# Fitting a nanobody to a bacterial DUF1801 protein

A tyrosine sits on a loop of this target, flanked by a serine and a glycine, with an aromatic ring for packing and a hydroxyl for hydrogen bonding. The protein is a bacterial DUF1801 domain-containing protein, and the sequence may cover just one domain of it.

Target: MKAVAVSVDAYITGFPPATQAVLKQLRSVINTTARQAEEKISYGMPAFILHGKNLLYYAGYKNHVALYAIPNVKEFQKDYSKYKTSGKGTIQFPLDKPLPVTLIKRIVKYRIQQLTPKP

Starting nanobody (VHH): QVQLVESGGGSVQAGGSLRLSCAASGQTSSIYWMGWFRQAPGKEREGVAALKTRDGTTYYADSVKGRFTVSLDNAKNTVYLQMNSLKPEDTALYYCAAGKDEGGFGGLREFYDYWGQGTQVTVSA

Predicted structure:
């Protein structure tokens, strides 16, 4: 029986080394872009919380990692077309290709704005 | 087209249990995710539990893990939420949701295509 992860570190350690490396990279990009966000486990996977709301979730799979709660807006439509998406706030990044760090940073910054109260 | 009807809500004292049911009808063979959400007065609707219909994999919000269990009866097209050790914080209108997209994440309300009307759960101290 697979144990339920109690921390983000424990979650990542449960994967093969190549997947761990990609998950650590994804985690680092989000952390450094959203420095005020809190990390926790939610729905059995890592989540970032900002202003009491879910900023983003990410997860590891056999052949990809996924990012959840991404913005579904025209600004990203062309960028998302390069990846497998749900059209409902999910995107997948293959493990055998480099993470699109610049795109991920843009996604995080957009989500931060969406969760930040406007004057 | 899929219709979802929740039942089983009610009032209980803290520490009690309730079992919610969500009967699905219509084109249910196209449903890959079933989920439960809840909304307390003055708060945003939040995910509680989700289940993949193909393999039975379950997912839970941190606040309910260990206390709530989601399950599916495929023969009856009915998903259940067994709620144990209830707390006043669990008081909310509970919604059943169904999603047609296998590749999504069942914790996001935007992922779901069909919603029930909700059933009230009230937990008194």
């Amino acid at each position: 029986m697979k144990a339920v992860a109690v921390s983000v570190d424990a979650y990542i350690t449960g994967f093969p080394p190549a997947t761990q490396a990609v998950l650590k990279q994804l985690r680092s990009v989000i952390n450094t872009t959203a420095r005020q966000a809190e990390e926790k486990i939610s729905y059995g996977m890592p989540a970032f919380i900002l202003h009491g709301k879910n900023l983003l979730y990410y997860a590891g799979y056999k052949n990809h990692v996924a990012l959840y709660a991404i913005p579904n807006v025209k600004e990203f439509q062309k960028d998302y077309s390069k990846y497998k998406t749900s059209g409902k706030g999910t995107i997948q990044f293959p493990l055998d290709k480099p993470l699109p760090v610049t795109l991920i940073k843009r996604i995080v910054k957009y989500r931060i704005q969406q969760l930040t109260p406007k004057p | 087209q899929v219709q979802l009807v929740e039942s089983g809500g009610g009032s209980v004292q803290a520490g009690g249990s309730l079992r919610l049911s969500c009967a699905a009808s219509g084109q249910t063979s196209s449903i890959y995710w079933m989920g439960w959400f809840r909304q307390a007065p003055g708060k945003e609707r939040e995910g509680v539990a989700a289940l993949k219909t193909r393999d039975g994999t379950t997912y839970y919000a941190d606040s309910v893990k260990g206390r709530f269990t989601v399950s599916l009866d495929n023969a009856k097209n009915t998903v259940y939420l067994q709620m144990n050790s209830l707390k006043p914080e669990d008081t909310a209108l509970y919604y059943c949701a169904a999603g047609k997209d296998e590749g999504g994440f069942g914790g996001l309300r935007e992922f779901y295509d069909y919603w029930g009307q909700g059933t009230q759960v009230t937990v008194s101290a």

Nothing here has been assayed: all structures and effects on binding are model predictions. Numbering runs sequentially along each chain, with no antibody scheme. Each mutant is compared with the template, meaning the best design so far. The first template is the starting nanobody, which the model cannot place on the target with confidence.

## D101→I

D101→I, in the nanobody's CDR3 loop, is inferior by the score. It trades a negative charge for a branched hydrocarbon, but neither version docks reliably, so contacts cannot explain the drop. D101 stays.

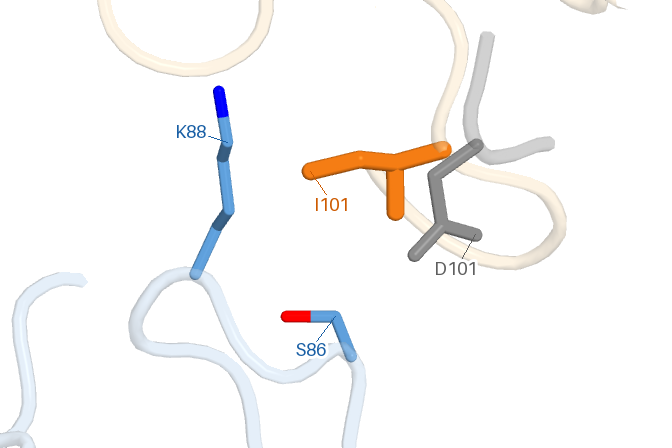
D101→I with target S86 and K88, showing the old side chain in gray, the new one in orange and target residues in blue. Dashes in these pictures mark polar contacts in a single prediction; only those that persist from model to model count as bonds in the text.

## G103→E

G103→E, also in CDR3, is expected to enhance affinity greatly. Where the glycine version had no dependable placement, the glutamate lies against target Y61 and hydrogen-bonds to target H64. Its methylenes can rest on a ring while its carboxylate reaches a polar partner, which plausibly anchors the loop. This mutant becomes the template.

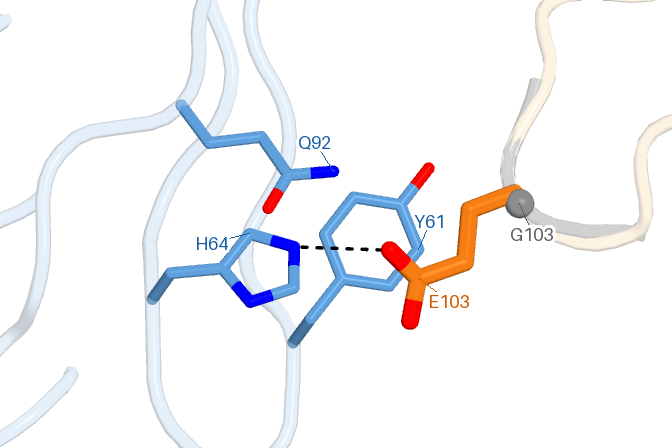
G103→E with target Y61, H64 and Q92, the old binder laid onto the new pose.

## G106→N

The CDR3 mutation G106→N is predicted to be harmful. The glycine only grazes target Y43, the loop tyrosine, whereas asparagine leans on it and hydrogen-bonds to its backbone. Those added contacts do not account for the result. Perhaps the loop needs glycine's backbone freedom here, and the template keeps it.

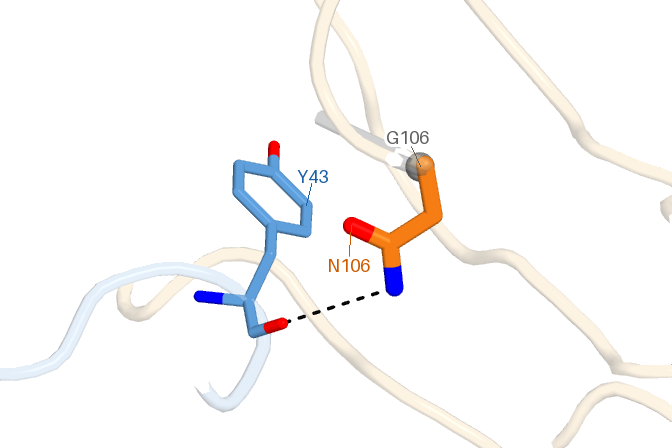
G106→N beside target Y43.

## E103→Y and F105→I

Together, E103→Y and F105→I in CDR3 are expected to reduce affinity. Y103 touches target Y61 and H64 and bonds through its backbone to Y68, but the glutamate's hydrogen bond to H64 is gone. F105 spreads across target S42, Y43, M45, Y57 and Y68, while the shorter isoleucine no longer reaches S42 or Y43. Either loss could be responsible, and neither mutation is kept.

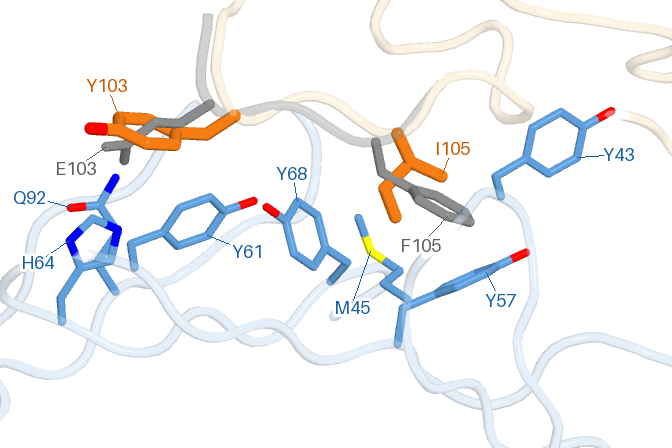
E103→Y and F105→I among target Y43, M45, Y57, Y61, H64 and Y68.

## K100→V

K100→V, near the start of CDR3, is predicted to be harmless, with no real gain either. Neither lysine nor valine keeps up a contact with the target, so the positive charge appears dispensable. The template is unchanged.

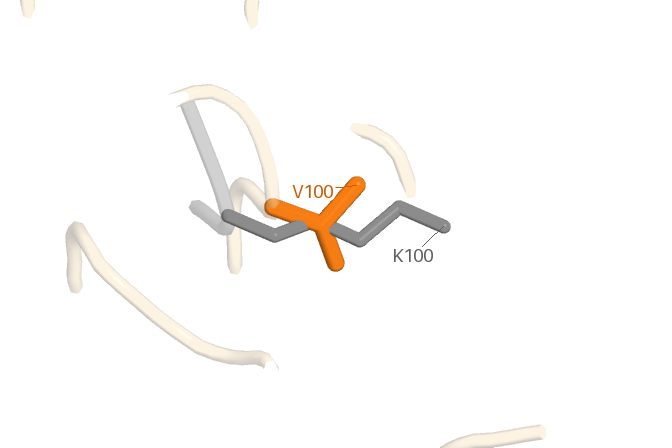
K100→V, with no target residue close enough to draw.

## E103→Q

By the score, E103→Q is inferior. Glutamine has nearly the shape of glutamate, yet it gives up both the packing against target Y61 and the hydrogen bond to H64, making a backbone bond to Y68 instead. The carboxylate itself therefore seems to matter, which also fits the tyrosine mutant. E103 remains.

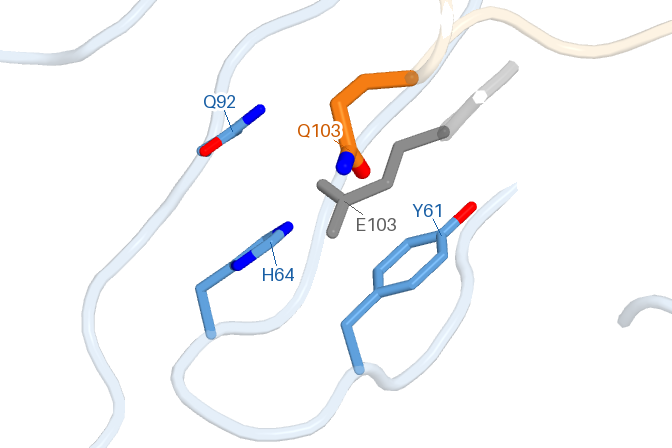
E103→Q near target Y61, H64 and Q92.

## D101→S

D101→S is expected to reduce affinity. In the docked template, the aspartate forms a salt bridge with K88 on a target loop, while the small, neutral serine finds no lasting partner. Losing the charge pair is the likely cost, so the aspartate is retained.

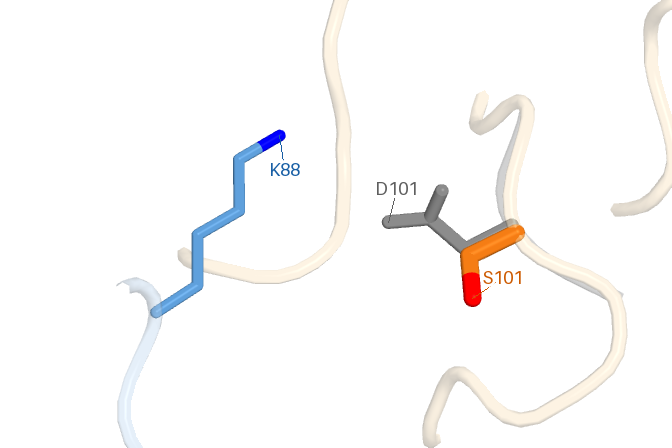
D101→S and target K88.

## F111→Y

Late in CDR3, F111→Y is predicted to be harmful. Phenylalanine just brushes target K88, and the tyrosine version makes a backbone hydrogen bond to it. Elsewhere, though, the nanobody's E103 lets go of target Y61 and H64, and its F105 leaves target S42. The extra hydroxyl may nudge the whole loop out of its better fit. F111 stays.

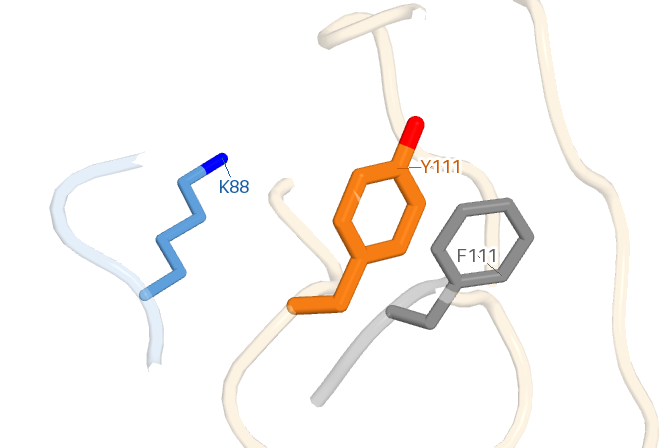
F111→Y next to target K88.

## G107→S

G107→S in CDR3 comes out inferior by the score. Serine turns the glycine's faint touch on target Y43 into real packing, so the contacts offer no explanation for the decline. The mutation is dropped.

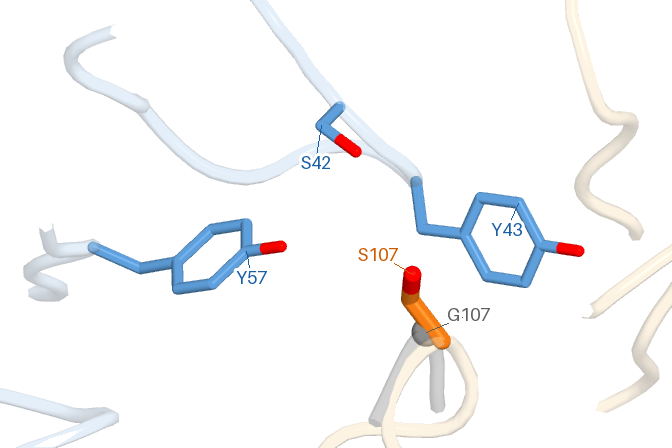
G107→S with target S42, Y43 and Y57.

## G107→E and L108→M

The CDR3 pair G107→E and L108→M is expected to enhance affinity. Where glycine only skimmed target Y43, glutamate lies along Y43 and Y57 and hydrogen-bonds to S42 and Y57. Methionine keeps leucine's contact with target Y57 and extends to Y68. The nanobody's framework A49 also gains a backbone hydrogen bond to Y43, although E103 loses its bond to H64 and F105 slips off S42.

Longer, flexible side chains plausibly suit this tyrosine-rich surface, but the credit cannot be divided between them. Both enter the template.

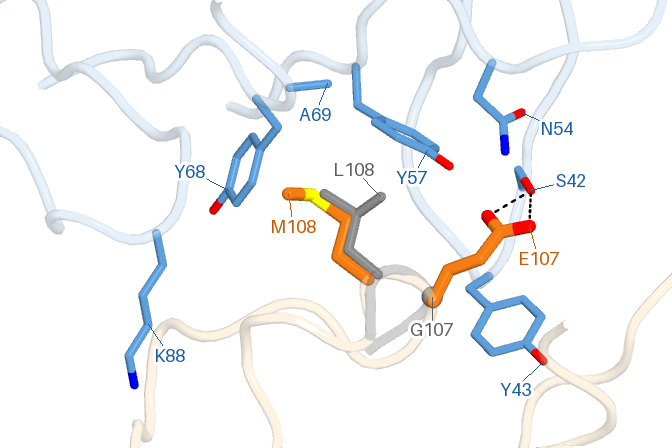
G107→E and L108→M amid target S42, Y43, N54, Y57, Y68 and A69.

## F105→M

F105→M is superior by the score. Methionine holds the phenylalanine's contacts with target Y43, M45, Y57 and Y68 and recovers S42. Meanwhile the nanobody's D101 packs against target K88 and regains its salt bridge, and E103 adds a backbone hydrogen bond to target Y61. An unbranched chain may offer reach that isoleucine lacks while bending more easily than a ring, letting the loop settle. M105 is carried forward.

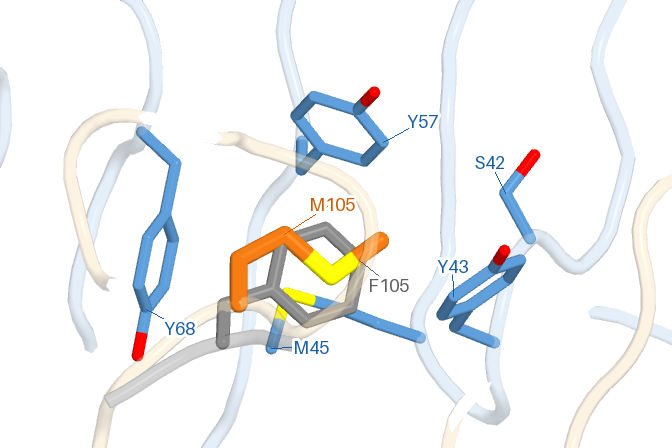
F105→M surrounded by target S42, Y43, M45, Y57 and Y68.

## G104→Q

G104→Q in CDR3 leaves the score about level. Both residues sit at the fringe of target M45 and Y68. The nanobody's F111 picks up target T90 while D101 loses its hold on K88, changes that may roughly cancel. The template keeps G104.

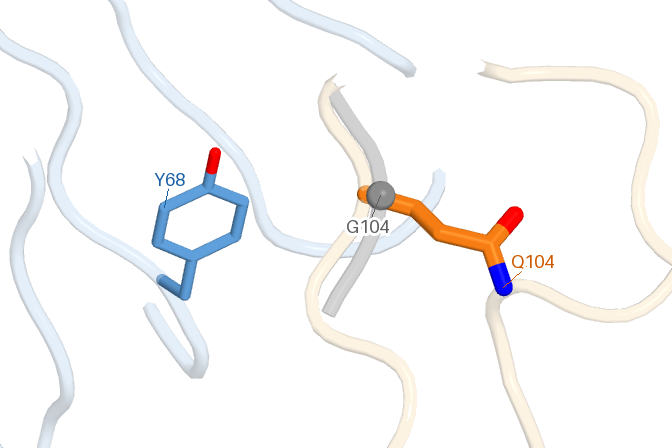
G104→Q near target Y68.

## K100→G and G104→Q

Combining K100→G with G104→Q is predicted to be very harmful. The model can no longer dock the nanobody reliably, although K100 had no stable target partner and G104 only marginal ones. Since G104→Q alone changes little, suspicion falls on K100→G, by itself or in combination. Valine was tolerated at 100 in an earlier template, so glycine may make the base of CDR3 too floppy. Both mutations are discarded.

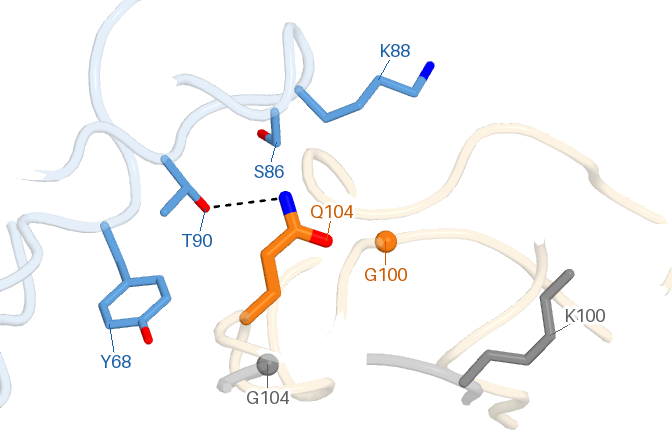
K100→G and G104→Q with target Y68, S86, K88 and T90.

## M108→Y and F111→Y

With M108→Y and F111→Y, affinity is expected to fall sharply. M108 contacts target Y57, Y68 and A69, but tyrosine keeps only A69. Y111 preserves the packing against target Y68 and K88 and adds hydrogen bonds to the G89 backbone and to T90. Even so, the nanobody's D101 parts from K88, and E103 loses its backbone bond to Y61.

F111→Y was already unfavorable alone in an earlier template, and a rigid ring at 108 may fit poorly too, though that mutation is never tested separately. The template stands.

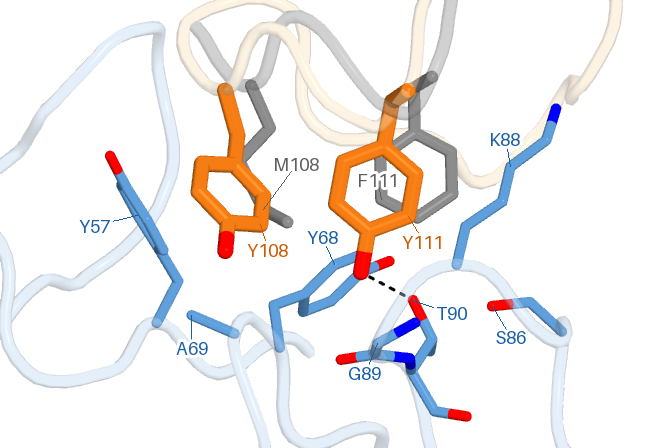
M108→Y and F111→Y among target Y57, Y68, A69, K88, G89 and T90.

## E107→T

E107→T is far inferior by the score. In this template, the glutamate rests on target Y43 and hydrogen-bonds to N54 and Y57, whereas threonine hardly meets Y43 and the nanobody shifts. Its A49 and A50 lose Y43, and its framework D62 loses a salt bridge to target K40. New contacts, from E103 to target Y68 and Q92 and from M108 to Y43, evidently do not compensate.

Like serine, threonine is probably too short to reach the glutamate's polar partners. E107 is kept.

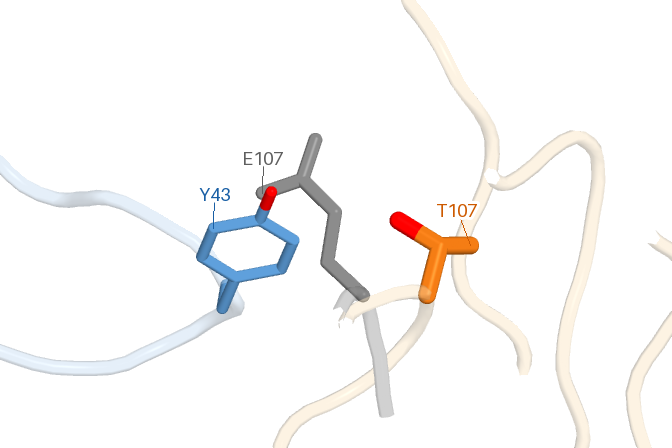
E107→T beside target Y43, the old binder laid onto the new pose.

## The resulting design

The best design overall carries G103→E, F105→M, G107→E and L108→M. It is far superior to the start by the score, and its interface is predicted with confidence.

Final nanobody: QVQLVESGGGSVQAGGSLRLSCAASGQTSSIYWMGWFRQAPGKEREGVAALKTRDGTTYYADSVKGRFTVSLDNAKNTVYLQMNSLKPEDTALYYCAAGKDEEGMGEMREFYDYWGQGTQVTVSA

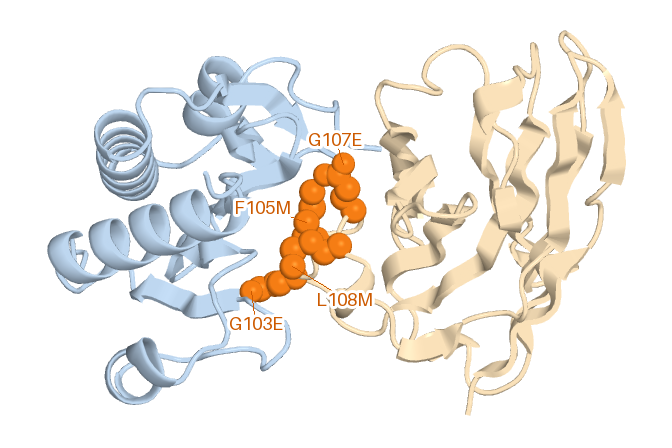
The whole final complex, with the target in pale blue, the binder in pale orange and side chains that differ from the start as orange spheres.

## What this target wants

The predictions favor a binder that surrounds target Y43. The nanobody's framework V48 and A49 hydrogen-bond to it through their backbones, while A50 and Y59 of CDR2 and M105 and E107 of CDR3 pack around it.

For the patch formed by target M45, Y57 and Y68, they favor long, flexible hydrophobic side chains: methionine at binder position 105 and, on less direct evidence, at 108. F111 adds a ring against target Y68 and K88.

Around that core, they favor acidic residues. The binder's E103 hydrogen-bonds to target H64 in the final model and rests on Y61, and E107 reaches N54 and Y57. D101 and D113 pair with target K88, and D62 with K40, though only D101 of those aspartates was varied.

The models argue against removing the charge at binder positions 101 or 103, short hydroxyl side chains at 107, asparagine at 106 and tyrosine at 111. Isoleucine at 105, tyrosine at 108 and glycine at 100 are suspect, though seen only in pairs. Above all, a new hydrogen bond is no sure predicted gain when contacts elsewhere in the loop are lost with it.